Substitutions in a minibinder designed against an acylphosphatase

The target is an acylphosphatase from Lactobacillaceae.

Target sequence: MKPTLELIAFGTVQGVGFRWATKQIADQLGLNGSVTNLADGSVKILAQGDHHKLDQLVQQIKTAPTSAAEVTDVSLRFIKHDEFKGFSVN

Starting binder sequence: EEEEEEEEEEYLLDGKTKVRIKLRRIKPEYNPEGYPTAIEVEFGVEVDEEEFIIIFPREPYDPNKTKKDYEKILKKRAKRILKIVAKN

This is the structural model for those sequences.
Amino acid sequence: MKPTLELIAFGTVQGVGFRWATKQIADQLGLNGSVTNLADGSVKILAQGDHHKLDQLVQQIKTAPTSAAEVTDVSLRFIKHDEFKGFSVN
Amino acid sequence: EEEEEEEEEEYLLDGKTKVRIKLRRIKPEYNPEGYPTAIEVEFGVEVDEEEFIIIFPREPYDPNKTKKDYEKILKKRAKRILKIVAKN
Repeated sequence: MKPTLELIAFGTVQGVGFRWATKQIADQLGLNGSVTNLADGSVKILAQGDHHKLDQLVQQIKTAPTSAAEVTDVSLRFIKHDEFKGFSVN
Repeated sequence: EEEEEEEEEEYLLDGKTKVRIKLRRIKPEYNPEGYPTAIEVEFGVEVDEEEFIIIFPREPYDPNKTKKDYEKILKKRAKRILKIVAKN
């Protein structure tokens, strides 16, 4: 079990390239984890890696990673999760 | 001038779970001409033994709203978000 950032983004975040942009950012930062559309229209990101890179991910996500997206609310917490290999879009 | 108020509120989520919520930061965003256009608001939250941060990254700036108005309105929204995220 590893410390894992759970970030849930609310707003106009589905159907706007958000998950794929998140993967590109995570790959560039060397972060492992996943990004998933949730049934309530939000997007959940689980990320593992260097804390400075995790902070950079948070900064890019909260300001919306694509021009079509709008992030109105973000919740953050750290959870325990099995180790991820790479960063996947679910 | 910016005022930091560390006003901690304690309440019960769903009548059972103790929550403590506190405003952590209010930060204006300015356009290139130097006028405020949005405001970022951040709350620190403790739900039993779990810590959350709830961020409203870009709330529209309203010159008729005070700092306390933003805190009150957004704390209410933060409580609704906690019902969603603390469930999962």

All structures and effects described here come from computation, and none has been measured experimentally.

Trial 1 makes F56K/R58H in the binder's fourth strand, where F56 packs against target D73 and R58 grazes target T63. The modelled interaction becomes much weaker, and the starting binder remains the working design. The variant has no reliable placement on the target, so neither substitution can be singled out.

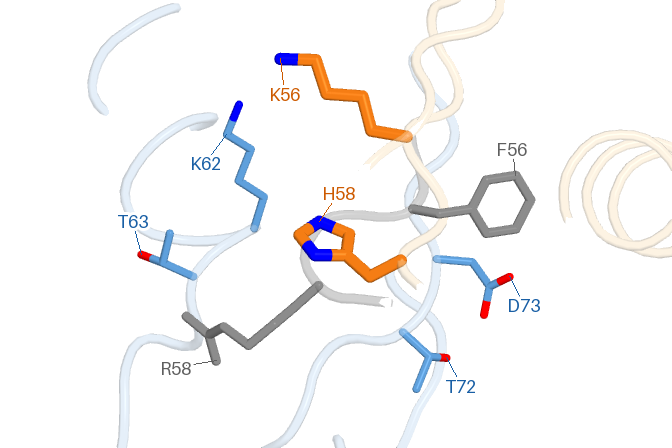
F56K/R58H overlaid on the earlier pose near target K62, T63, T72 and D73, with old side chains gray, new ones orange and target residues blue. These views use one predicted model apiece and draw its polar contacts as dashes; the text goes by what most predictions agree on, which may be fewer bonds.

Trial 2 introduces R25Q/F52Y. Binder R25, in the second strand, lies near the like-charged target K62, while F52, in the fourth, packs on target R77. The modelled interaction strengthens, and this variant becomes the working design. Q25 has no persistent target contact, and Y52 only brushes target L76 and R77. Binder E51 takes over the salt bridge to target R77 from E50, and I53 loses its backbone hydrogen bond to target L76, suggesting that the strand shifts. Relief of charge repulsion may help, although the two effects are not separated.

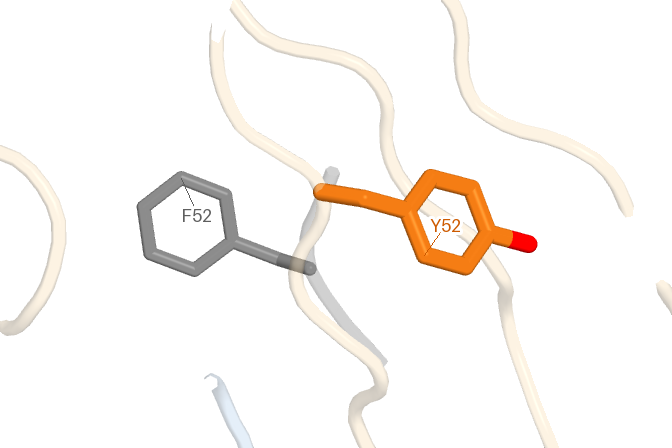
F52Y, with the old binder overlaid on the new pose.

Trial 3 tests E40K/I55Y. Binder E40, in the third strand, forms a salt bridge with target K62, and I55 lightly touches target V74 and S75. The result is a much weaker modelled interaction, and the pair is dropped. Y55 packs on target K62, V74 and L76 and forms a backbone hydrogen bond with V74, but K40 makes no lasting contact and the E51 salt bridge is lost. Charge reversal beside target K62 and a strand displaced by tyrosine are both plausible causes.

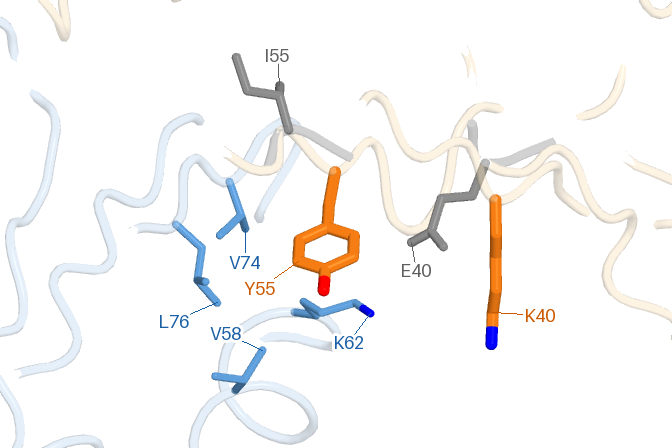
I55Y/E40K near target V58, K62, V74 and L76, with the old binder overlaid on the new pose.

In trial 4, P57F/N88V replaces a strand proline that skims target T72 and D73 and a terminal asparagine that skims target R77. The modelled interaction weakens sharply, so the working design stands. F57 packs on target D73, V88 has no stable contact, and binder E40 loses its salt bridge. An aromatic ring may be a poor partner for the exposed carboxylate of D73.

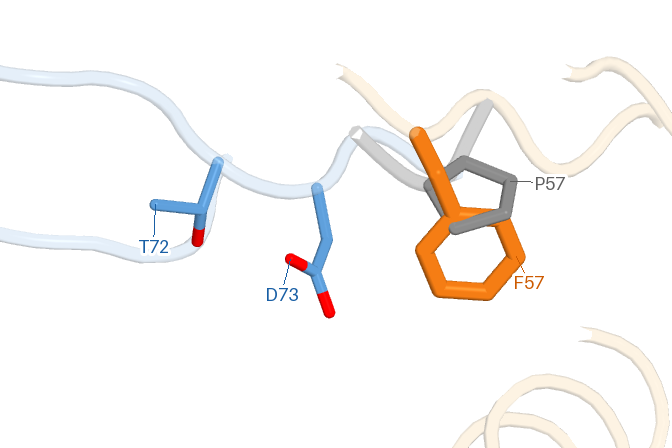
P57F beside target T72 and D73.

Trial 5 makes Y52D/I53V, where binder Y52 brushes target L76 and R77 and I53 packs on that arginine. The modelled interaction is essentially unchanged, and the pair is not retained. D52 is just as peripheral, and V53 preserves the packing. Position 52 apparently does not need a ring.

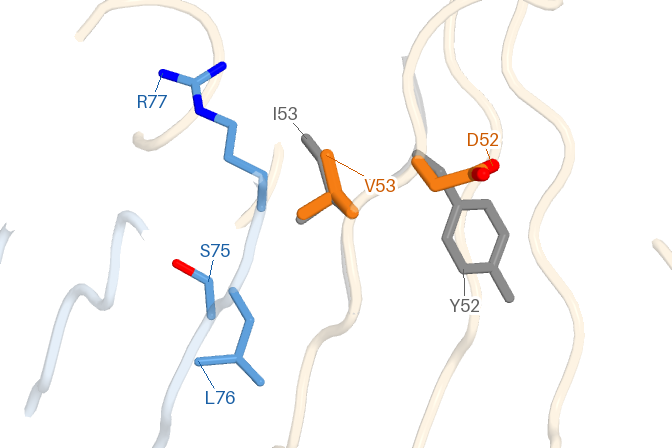
I53V/Y52D beside target S75, L76 and R77.

Trial 6 applies E40F/E51R to the binder glutamates that form salt bridges with target K62 and R77, respectively. A large weakening of the modelled interaction follows, and both glutamates are kept. F40 hardly reaches K62, and R51 puts a positive charge beside target R77. Losing both attractions while adding a repulsion probably accounts for the result.

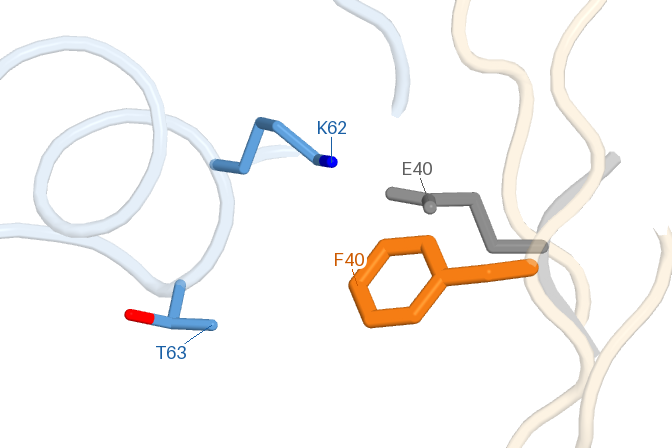
E40F beside target K62 and T63.

Trial 7 combines I53D/I81H. Binder I53 rests on target R77, and I81, in the binder's helix, packs on target F10 and D73. The modelled interaction is far weaker, and the variant is discarded. It has no dependable pose, perhaps because polar groups replace two aliphatic packing surfaces.

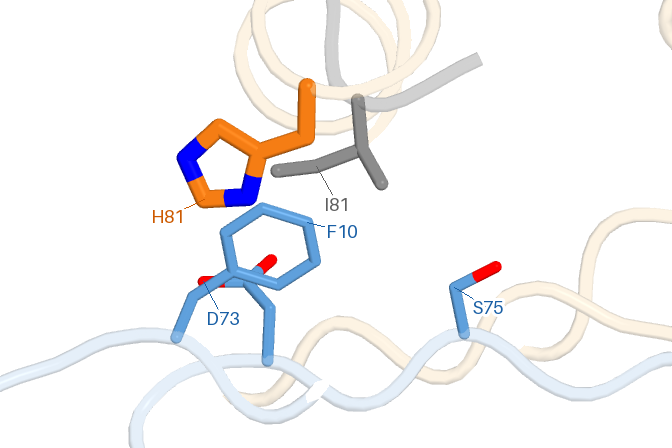
I81H near target F10, D73 and S75.

Trial 8 tests I55Y/R58I. Binder I55 lies lightly against target V74 and S75, while R58 hydrogen bonds to the backbone of target V71 and pairs, backbone to backbone, with T72. The modelled interaction weakens greatly, and neither change is kept. No credible pose emerges. Isoleucine cannot supply side-chain hydrogen bonds, but I55Y also features in trial 3, so either substitution could be responsible.

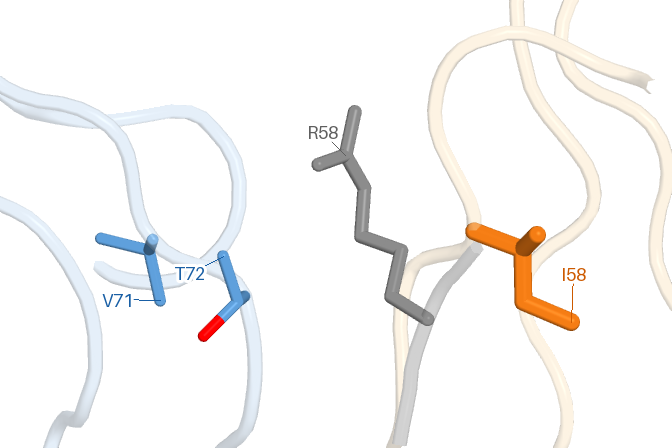
R58I overlaid on the earlier pose beside target V71 and T72.

In trial 9, Y52L/R77V alters the lightly contacting Y52 and the binder's own R77, a helix residue that packs on target D73 and forms a salt bridge with it. The modelled interaction becomes much weaker, leaving the working design in place. The variant cannot be positioned with confidence. Since position 52 tolerates aspartate in trial 5, the missing salt bridge is the likelier cause.

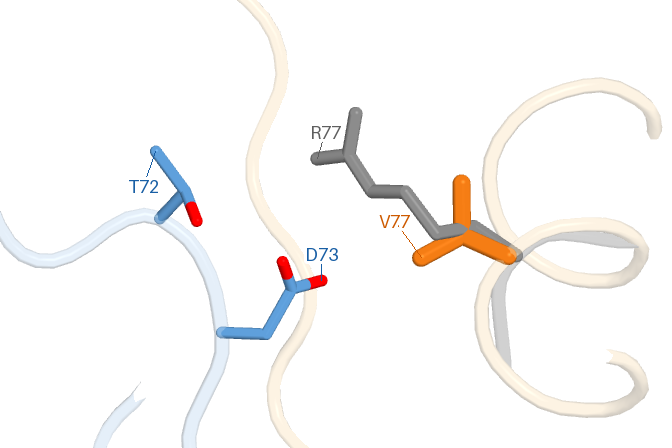
Binder R77V overlaid on the earlier pose near target T72 and D73.

Trial 10 introduces E51Y/V85I. Binder E51 forms a salt bridge with target R77, while V85, in the helix, packs on target I8 and F10 and makes a backbone hydrogen bond to that same arginine. The modelled interaction holds about level, and the pair is not adopted. Y51 only grazes the arginine, and I85 still packs on F10. The E51 salt bridge therefore seems dispensable in this combination.

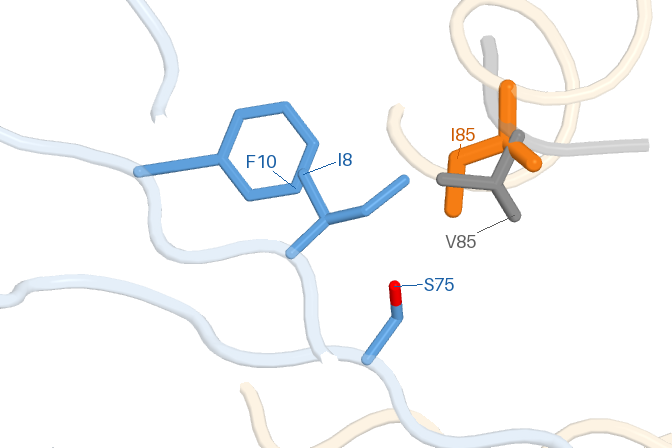
V85I beside target I8, F10 and S75.

Trial 11 makes I81V/I84L at two helix positions that pack on target F10, with I81 also contacting target D73. Little changes in the modelled interaction, and the isoleucines stay. V81 and L84 keep the same partners, suggesting that this patch accepts aliphatic side chains of slightly different shapes.

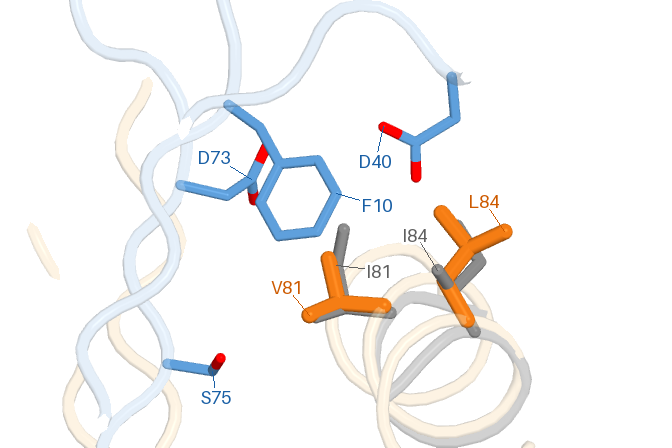
I81V/I84L near target F10, D40, D73 and S75.

Trial 12 applies I53D/I81Y to the binder isoleucines that pack on target R77 and on target F10 and D73, respectively. The modelled interaction is much weaker, and the pair is set aside. No reliable pose is found. Tyrosine may be too bulky at 81, but I53D is shared with trial 7 and could explain both results.

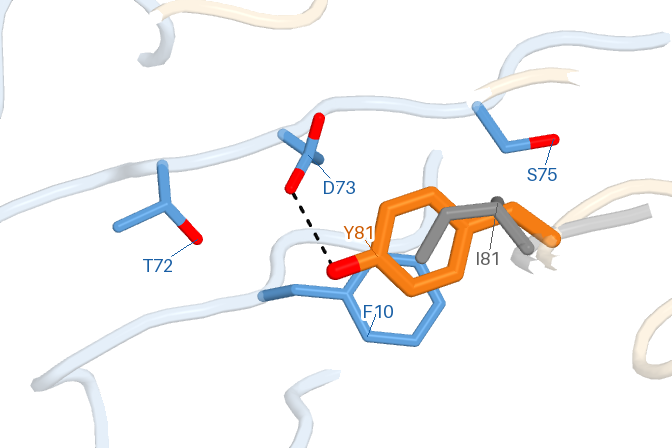
I81Y near target F10, T72, D73 and S75.

Trial 13 tests F56T/R58N. In the working design, F56 packs on target K62, V74 and L76 and forms a backbone hydrogen bond with V74, while R58 hydrogen bonds to target V71 and T72. The modelled interaction gets weaker, so both original residues remain. The backbone pairing survives, but T56 packs only on K62 and N58 loses the bond to V71. Shorter side chains probably leave this edge of the target less well covered.

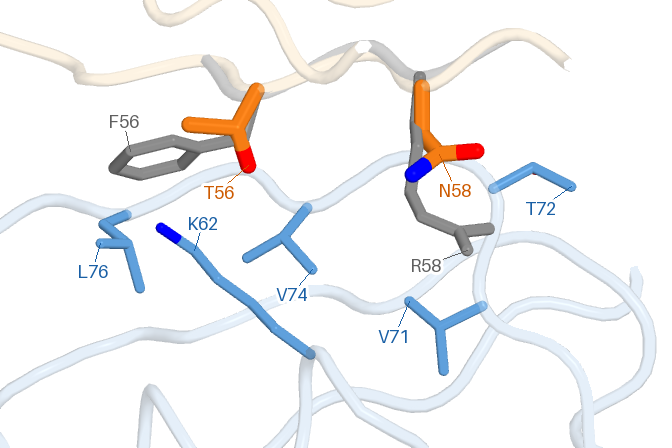
F56T/R58N beside target K62, V71, T72, V74 and L76.

Trial 14 makes P57S/N88Q, where binder P57 skims target T72 and D73 and N88 skims target R77. The modelled interaction gets stronger, and the variant becomes the working design. S57 hydrogen bonds to target D73, and Q88 lightly touches target E6, I8, L38, K44 and R77. Binder I54 and I55 gain packing on target L76 and S75, respectively, although the E40 salt bridge and the packing of V85 on target F10 are lost. A small hydrogen bond donor plausibly suits D73 better than proline or phenylalanine, but the contribution of Q88 is not separated.

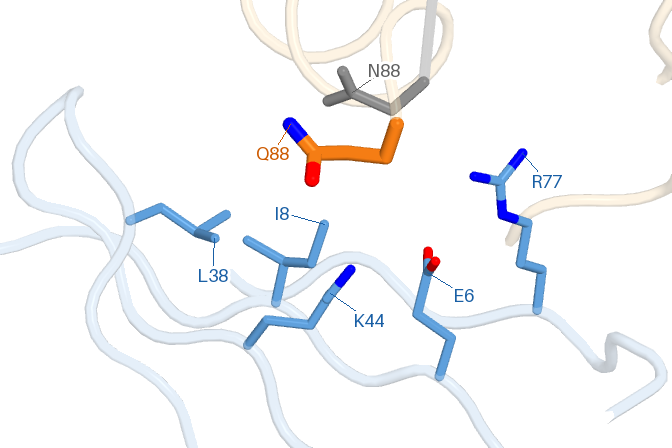
N88Q near target E6, I8, L38, K44 and R77.

Trial 15 introduces Y30R/A86V in the binder's second strand and helix, where neither residue has a persistent target contact. The modelled interaction stays much the same, and the pair is not kept. Both replacements also remain out of contact, which probably explains the indifference.

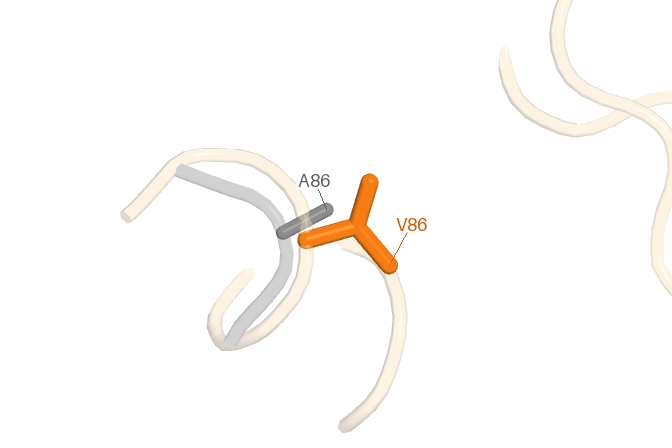
A86V in the binder's helix.

Trial 16 combines E6G/A86V, at a binder loop position and a helix position that both lack regular target contacts. There is no appreciable change in the modelled interaction, and the working design stands. G6 and V86 likewise lie outside the interface.

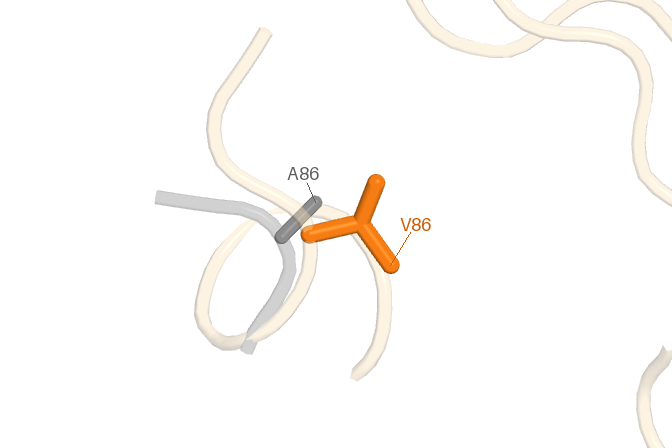
A close view of the A86V substitution.

The best design overall is that of trial 14, which carries R25Q/F52Y/P57S/N88Q. Its interface is predicted with confidence, and its modelled interaction is stronger than that of the starting binder.

Final binder sequence: EEEEEEEEEEYLLDGKTKVRIKLRQIKPEYNPEGYPTAIEVEFGVEVDEEEYIIIFSREPYDPNKTKKDYEKILKKRAKRILKIVAKQ

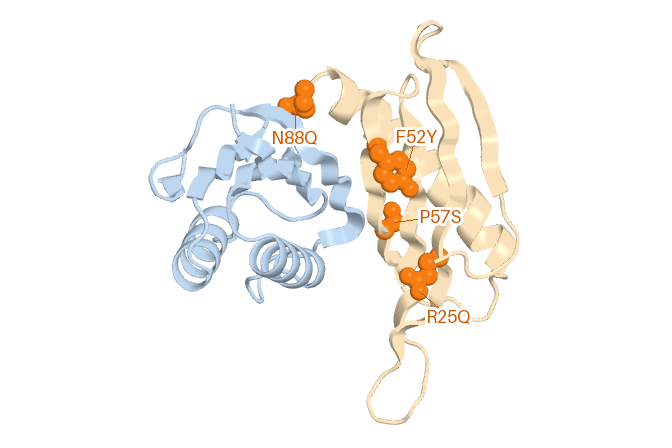
The final complex, with the target pale blue, the binder pale orange and side chains that differ from the start as orange spheres.

The predictions favor a binder strand that pairs with the target's strand, with binder positions 54, 56 and 58 forming backbone hydrogen bonds to target L76, V74 and T72. Along it, they favor isoleucine or valine at 53, isoleucines at 54 and 55, a large hydrophobic residue at 56 against target K62 and L76, a small donor such as serine at 57 for target D73, and arginine at 58. From the helix, they favor arginine at binder position 77 opposite target D73 and aliphatic residues at 81 and 84 over target F10. Glutamates at 40 and 51 complement nearby positive charges, although neither salt bridge appears essential.

The predictions disfavor positive charges facing target K62 or R77, aspartate at binder position 53, tyrosine at 55 and rings at 57 or 81, as well as loss of F56 or of the arginines at 58 and 77. Because every trial changes two residues, these preferences are inferences about individual positions.